The target was a DUF1579 domain-containing protein: MDLYGWLVGSWEMQTVRHLDDGTTEESTGEIHFGWVLEGRAIQDIWIRPKRPAPSTMYGTTLRIFDPGIGGWHIIWSDPLNQDYSRQIGRAEGKDIVQVGEDSRGLKARWRFTEITADSFHWIGEERPSDSDPWQITYEHFARRTGP

The starting antibody Fv was: VH: QVQLQQSDAELVKPGASVKISCKASGYTFTSYNMHWAKQKPEQGLEWIGYIRPISGLTKYNEKFKGKATLTADKSSSTAYMQLNSLTSEDSAVYFCKRYRGRHWGQGTTLTVSS VL: DIQMTQSPASLSVSVGETVTITCRASENVSFLVAWYQQKQGKSPQLLVYATSFLPDGVPSRFSGSGSGTQYSLKINSLQSEDFGSYYCQHLKGGPYTFGGGTRLEIK

Modelled complex:
């Protein structure tokens, strides 16, 4: 039920983008989580790179529990890039796994791993179809910066 | 769970070539880069390069370009490193390791002796 | 190439003590530092990645820290199974250079 409540507060992240040739590019970011809809949902504001640098991604995720499916609806919106996606989130052991499609129709999997009270390792993966292997596209290494 | 099983130790003569294998199990082989490293007894570890199994794309430490050739066979979940024109300087233990993998391969000892 | 200068080269300590091992990179490596443990006759194992993240199964007495060019591995309340060699590595770009190693001996 309270799968995401530990995220509430502010976070700073360091980001690794995985390119097609296996090389990487590094960046920064920040994320802010809060309860909305009188506690019925959790929402984030996701900003990359970290301010005051001009944003290349500035979006929001709404996460709402649905007891009918035993999971969370996840709705991502980034108006800077016109990027919108839907996923379903569930616990998987100590991790959180979120699966759906991006706006290009690629299968997407977003995982929160190595979770502590003040850190997490987020892994973004994609594949063209369910028969293809997952490929890592982004990693975020997050540290809590405030309540 | 995740295992990287390397081929047996090799004893070879100078000028020969050798091909070391690294068979992966317990994860999706094509989802992670496979790295290789060299360790000599009196020296530390050296990074050789990686291969992306999904595409076959490789990156090498310049020191090992021409010496090492990395390949992968998706159907057998096996990565390979070929070492050419062997000299005594190539005598070492060679490891494979998965990107972010906790456990490396067990190592393959190569001895180049006349 | 980015060099990783690791210190000390060796260290003798007693069980229960706290140990700190350091690596200095010749250039900014942007938190992309890993630490490995290698016991005699064995292959290395990952202990810490991205400066301070511990993979599942690594004891919480290990911790990593650092930024820019300076990074540390700390072992709190050393256990007898912790002796061996320790290596840092940067993953900023190729070649992905390792530190020279630290041999940790139990006094």
């Amino acid at each position: 039920m309270d799968l995401y409540g530990w995220l509430v507060g502010s976070w700073e992240m360091q980001t690794v983008r995985h390119l097609d040739d296996g090389t990487t590019e590094e960046s920064t970011g920040e994320i802010h989580f809060g309860w909305v809809l009188e506690g019925r949902a959790i929402q984030d504001i996701w900003i990359r790179p970290k301010r005051p640098a001009p944003s290349t991604m500035y979006g929001t995720t709404l996460r709402i529990f649905d007891p009918g499916i035993g999971g969370w609806h996840i709705i991502w919106s980034d108006p800077l890039n016109q990027d919108y996606s839907r996923q379903i989130g569930r616990a998987e052991g100590k991790d959180i796994v979120q699966v759906g499609e991006d706006s290009r129709g690629l299968k997407a999997r977003w995982r929160f791993t190595e979770i502590t009270a003040d850190s997490f390792h987020w892994i973004g993966e994609e594949r063209p179809s369910d028969s293809d292997p997952w490929q890592i596209t982004y990693e975020h290494f997050a540290r809590r910066t405030g309540p | 769970q995740v295992q990287l099983q390397q081929s047996d130790a090799e004893l070879v003569k100078p000028g020969a070539s050798v091909k070391i294998s690294c068979k992966a199990s317990g994860y999706t082989f094509t989802s992670y880069n496979m790295h290789w490293a060299k360790q000599k007894p009196e020296q530390g570890l050296e990074w050789i390069g990686y291969i992306r199994p999904i595409s076959g794309l490789t990156k090498y430490n310049e020191k090992f370009k021409g010496k090492a050739t990395l390949t992968a066979d998706k159907s057998s979940s096996t990565a390979y490193m070929q070492l050419n024109s062997l000299t005594s300087e190539d005598s070492a233990v060679y490891f494979c390791k998965r990107y972010r993998g906790r456990h490396w391969g067990q190592g393959t000892t190569l001895t180049v002796s006349s | 190439d980015i060099q990783m200068t690791q210190s000390p080269a060796s260290l003798s300590v007693s069980v229960g003590e706290t140990v700190t091992i350091t690596c200095r990179a010749s250039e900014n490596v942007s938190f992309l530092v890993a630490w490995y443990q290698q016991k005699q006759g064995k292959s290395p194992q990952l202990l810490v990645y991205a400066t301070s993240f511990l993979p599942d199964g690594v004891p919480s007495r290990f911790s990593g820290s650092g930024s820019g060019t300076q990074y540390s591995l700390k072992i709190n309340s050393l256990q007898s199974e912790d002796f061996g060699s320790y290596y840092c590595q940067h993953l900023k770009g190729g070649p992905y250079t390792f530190g020279g190693g630290t041999r940790l001996e139990i006094k």

All structures and binding outcomes here were computed, and none was measured.

The first variant combined R to H at position H:52, A to Y at L:50 and F to S at L:53 (H: and L: mark the sequentially numbered heavy and light chains; target residues have no prefix). H:R52 had lain along the D20–G22 turn, hydrogen bonding to the D20 backbone and Q135. L:A50 had touched F141, and L:F53 had covered S119–H121, F141 and R143. When these substitutions were introduced, predicted binding was greatly weakened. No reliable pose emerged, so the damage could not be apportioned.

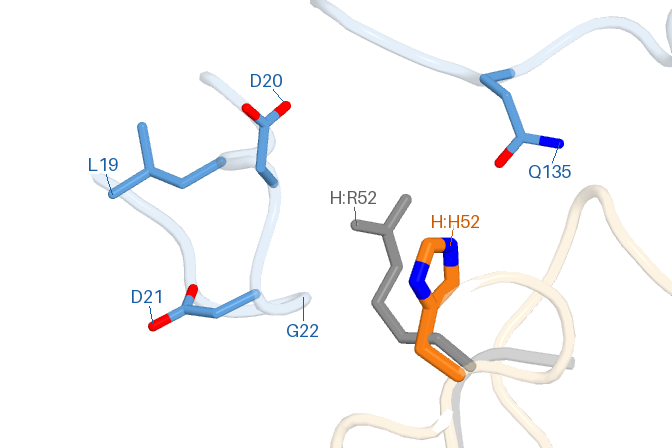
R to H at H:52 is overlaid on the earlier pose near D20, D21 and Q135, with the old side chain gray, the new one orange and target residues blue. The close-ups each come from a single predicted structure, whose polar contacts are dashed; the description keeps to bonds found in a majority of the models.

The starting design, still the current lead, next received Y to S at H:50, A to G at L:50 and P to N at L:55. H:Y50 had hydrogen bonded to the D21 and G22 backbone, L:A50 had rested against F141, and L:P55 had grazed E114. This set sharply lowered predicted affinity. The model could not place the Fv with confidence, perhaps because shortening two side chains removed support from both chains.

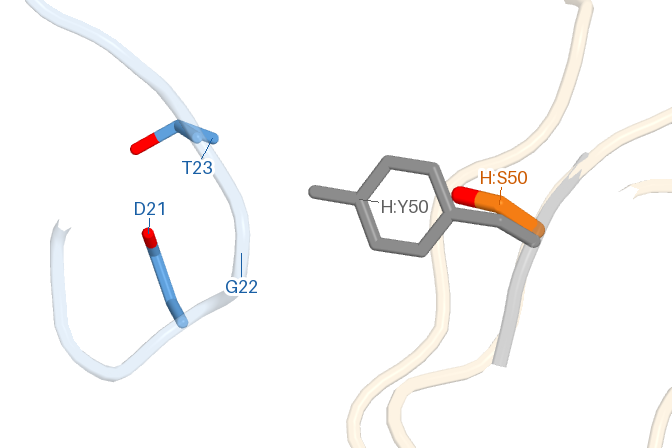
Y to S at H:50 is overlaid on the earlier pose beside D21, G22 and T23.

N to R at H:33, I to K at H:54 and S to G at L:52 came together. H:N33 had brushed G22, H:I54 had leaned on P133 and Q135, and L:S52 had hydrogen bonded to R143. The variant was predicted to be a far weaker binder, with no dependable pose. Two long, charged side chains may have been hard to accommodate, though the missing hydroxyl could also have mattered.

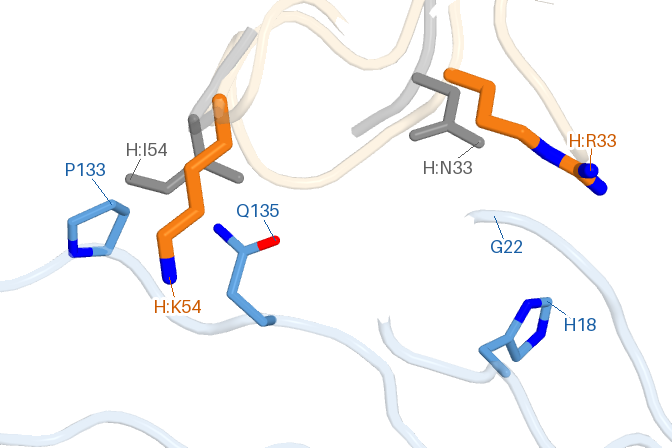
N to R at H:33 and I to K at H:54 appear with H18, G22, P133 and Q135.

Y to S at L:49 altered a framework residue that had hydrogen bonded to H121 and packed against H121 and F141. In this variant, the modelled interaction was severely weakened and the pose became uncertain. Serine kept a hydroxyl, but probably lacked the reach to use it and the ring to cover those aromatic side chains.

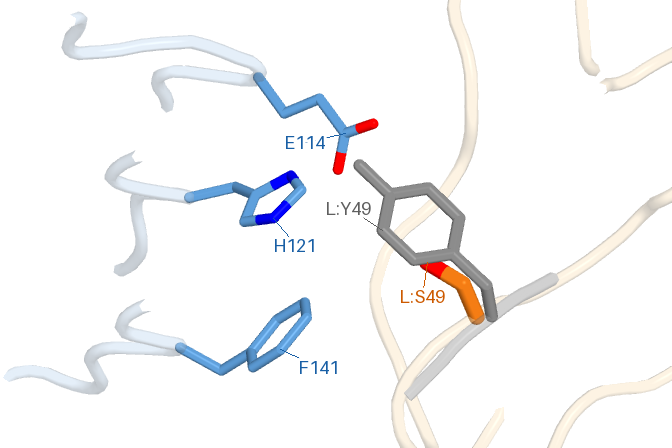
Y to S at L:49 is shown with E114, H121 and F141.

Another variant joined I to L at H:54, K to R at H:59 and L to N at L:54. H:I54 had contacted P133 and Q135, H:K59 had formed a salt bridge with D21, and L:L54 had skimmed E114. With these in the current lead, predicted binding fell steeply. H:L54 kept only Q135, H:R59 scarcely reached D21 and T23, and L:N54 still skimmed E114. The bridge from L:K92 to E26 also disappeared, so losing two ion pairs plausibly contributed.

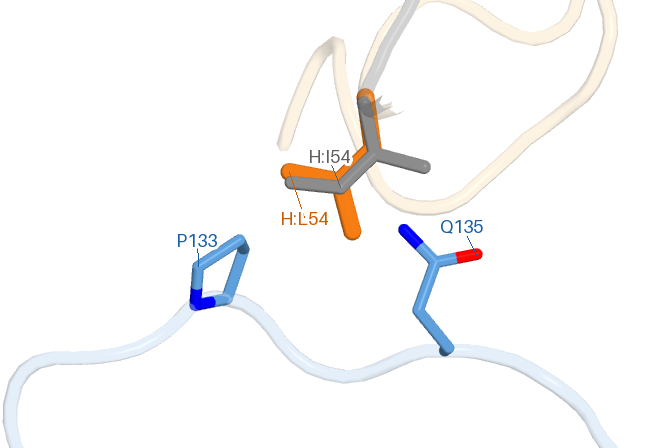
I to L at H:54 is shown against P133 and Q135.

L to E at H:57 replaced a CDR-H2 leucine that had rested on D21. The substitution cut predicted affinity drastically and left no trustworthy pose. A carboxylate facing D20 and D21 would likely have been repelled.

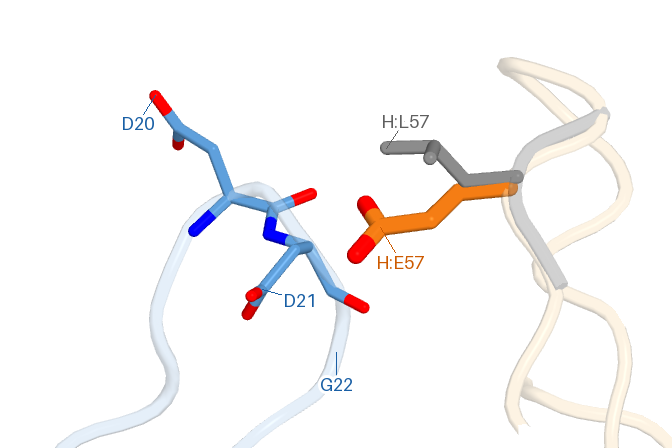
L to E at H:57 is overlaid on the earlier pose near D20, D21 and G22.

R to W at H:52 was combined with F to L at L:31 and S to G at L:52. H:R52 had linked the D20 turn to Q135, L:F31 had covered Q14, V16 and F141, and L:S52 had bonded to R143. This was a much weaker binder in the prediction. Without a settled pose, the bulky tryptophan could not be blamed over the lost ring or hydroxyl.

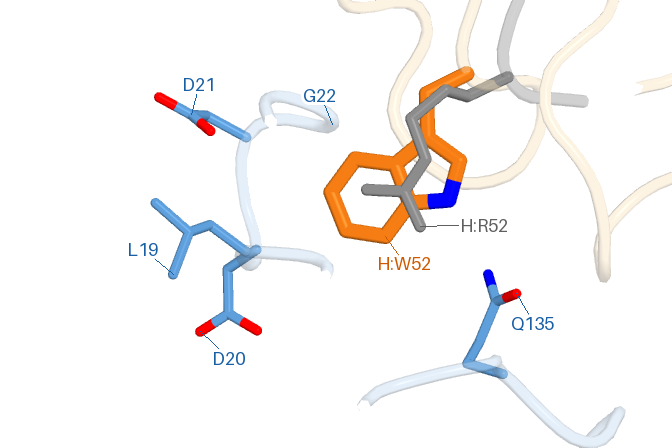
R to W at H:52 appears with L19–G22 and Q135.

S to D at H:31, R to K at H:52 and P to A at L:55 followed. H:S31 had hydrogen bonded to the W134 backbone, H:R52 had held the turn and Q135, and L:P55 had just reached E114. Here the computed interaction was greatly weakened. The pose shifted: H:D31 paired with R109 but sat near the like-charged E92, H:K52 lay against P133, and L:A55 made no lasting contact. H:T30 lost its bond to Q135, suggesting that the new salt bridge came at the expense of the original fit.

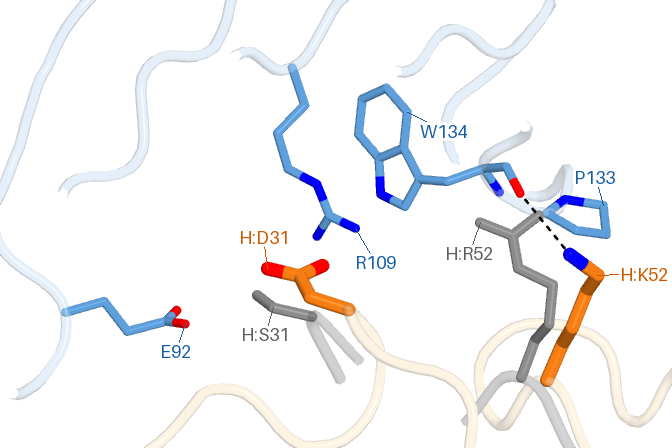
R to K at H:52 and S to D at H:31 appear with E92, R109, P133 and W134, the old binder overlaid on the new pose.

I to Y at H:54 changed only the CDR-H2 residue lying against P133 and Q135. When it entered the current lead, predicted binding improved. Tyrosine kept both contacts, and its flat ring probably suited the proline better. H:K59 gained a hydrogen bond to the D21 backbone, although H:Y50 and H:R52 gave up some contact with that turn. This variant became the current lead.

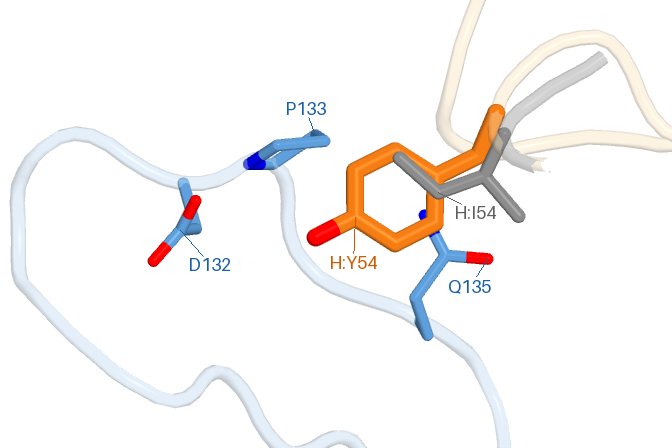
I to Y at H:54 is shown with D132, P133 and Q135.

Onto that background went R to K at H:52, R to K at H:102 and G to V at L:94. H:R52 by then only grazed L19 and Q135, and the other two had no stable target contact. Together they raised predicted affinity, and all three were carried forward. H:K52 hydrogen bonded to Q135, while H:K102 and L:V94 stayed off the target. That bond was a plausible cause, but it was never isolated, and the same lysine had appeared earlier in a much poorer combination.

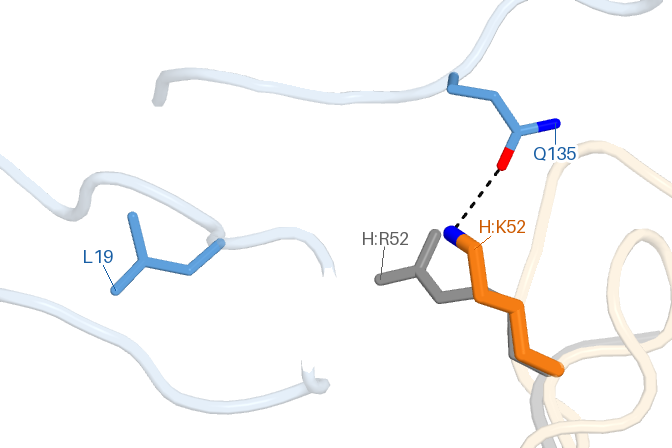
R to K at H:52 is shown with L19 and Q135.

The next variant carried T to S at H:30, Y to D at H:54 and Y to H at H:99. H:T30 and H:Y54 had both engaged P133 and Q135, H:Y54 had acquired a hydrogen bond to D132, and H:Y99 had bonded to and packed against E139. It was predicted to bind far more weakly than the current lead and had no convincing pose. Aspartate near D132 may have been repelled, and histidine may have fallen short of E139.

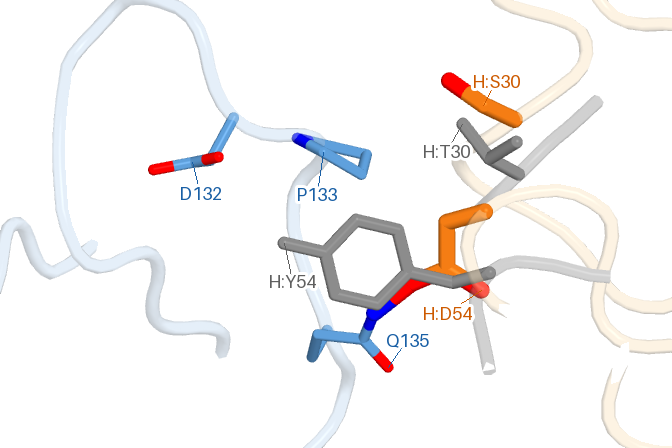
Y to D at H:54 and T to S at H:30 appear with D132, P133 and Q135.

F to H at L:31 exchanged the CDR-L1 ring that had spanned Q14, V16, E26 and F141. In this variant, the predicted interaction was much weaker. Histidine retained only Q14, the pose moved, and CDR-H2 lost contacts with Q135 and D21. A smaller, polar ring probably could not anchor the Fv on the hydrophobic V16 and F141.

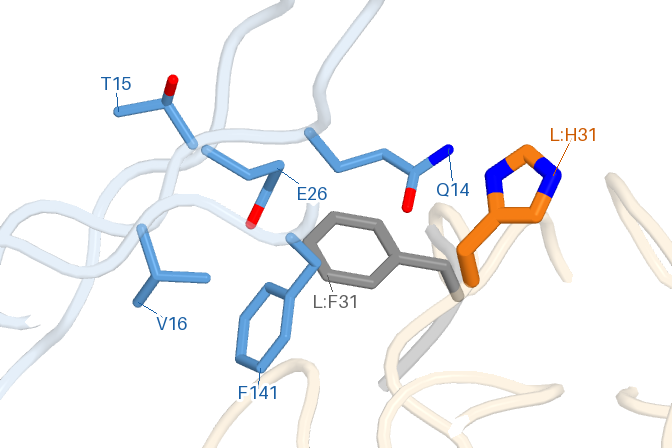
F to H at L:31 is shown with Q14, V16, E26 and F141.

N to P at H:33 involved a CDR-H1 residue with no consistent target contact in the current lead. Introducing it left predicted binding essentially unchanged, and it was not kept. Proline made no steady contact either. Elsewhere, H:Y32 gained a hydrogen bond to R111 and H:Y99 met I136, perhaps offsetting the lost bond between H:K52 and Q135.

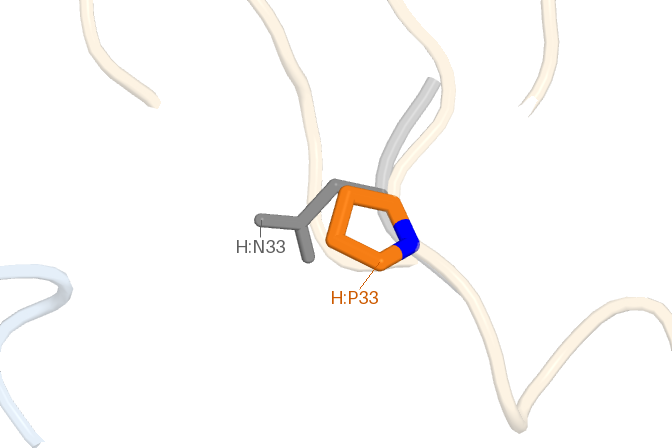
N to P at H:33 is shown with no target residue near enough to draw.

R to L at H:100 replaced the CDR-H3 arginine that had formed a salt bridge with E139. This left predicted affinity about where it was, so the current lead stood. Leucine packed against H121 and E139, while H:Y32 bonded to R111 and L:S30 met E26. The added contacts apparently made up for the ion pair.

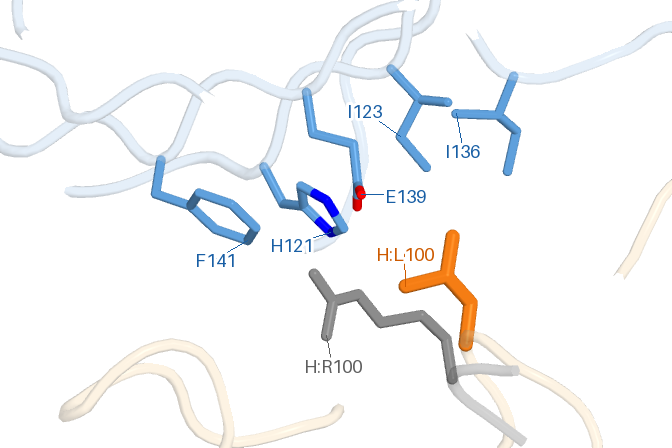
R to L at H:100 appears with H121, I123, I136, E139 and F141.

L to Y at L:91 enlarged a CDR-L3 residue that had made no lasting contact with the target. The variant was predicted to be a weaker binder and was dropped. Tyrosine also stayed off the target, and the only new contact, between L:S30 and E26, did not explain the decline.

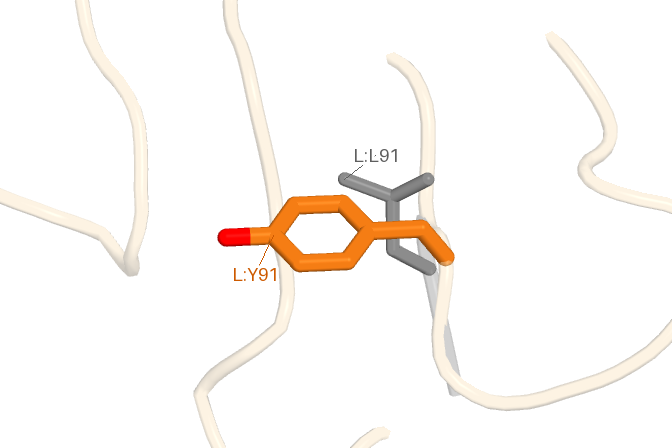
L to Y at L:91 is shown with no target residue within drawing range.

S to T at H:55 and G to S at L:93 accompanied a repeat of R to L at H:100. Only the arginine had steadily engaged the target, through E139. The modelled interaction was preserved, and the current lead stayed. H:L100 only brushed H121 and E139, the other two remained uninvolved, and L:F53 traded F120 and H121 for A142. Again the salt bridge seemed dispensable.

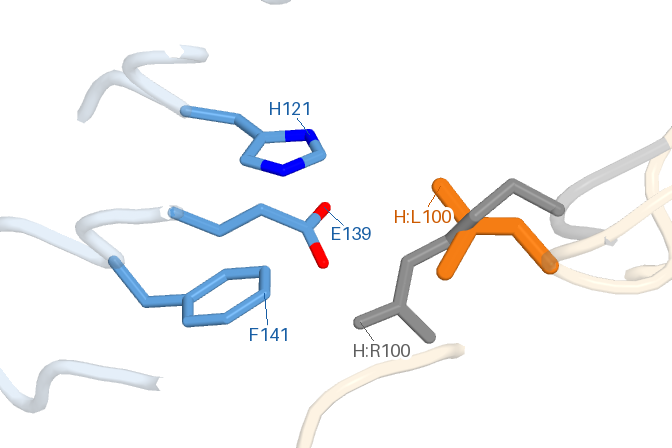
R to L at H:100 is shown with H121, E139 and F141.

The best design carried I to Y at H:54, R to K at H:52 and H:102, and G to V at L:94. It had a confidently modelled interface and was predicted to bind far better than the start.

Its sequence was: VH: QVQLQQSDAELVKPGASVKISCKASGYTFTSYNMHWAKQKPEQGLEWIGYIKPYSGLTKYNEKFKGKATLTADKSSSTAYMQLNSLTSEDSAVYFCKRYRGKHWGQGTTLTVSS VL: DIQMTQSPASLSVSVGETVTITCRASENVSFLVAWYQQKQGKSPQLLVYATSFLPDGVPSRFSGSGSGTQYSLKINSLQSEDFGSYYCQHLKGVPYTFGGGTRLEIK

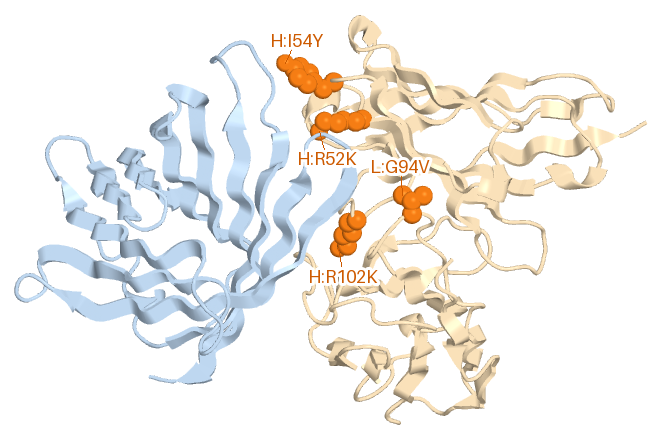
The whole final complex shows the target in pale blue, the binder in pale orange and the substituted side chains as orange spheres.

The predictions favored aromatic side chains over the target's strands, most clearly L:F31 on V16 and F141 and L:Y49 on H121 and F141. L:F53 on S119–H121 and H:Y99 on E139 fitted that pattern, though they were changed only in combinations. Across the interface, the preferred arrangement was tyrosine at H:54 against D132, P133 and Q135, with lysine at H:52 donating a hydrogen bond to Q135. Beside D21, the best model kept uncharged H:L57 and basic H:K59, whereas H:100, near E139, accepted either arginine or leucine. The predictions argued against an acid facing the D20–D21 turn, smaller polar replacements for L:F31 or L:Y49, and tyrosine at L:91.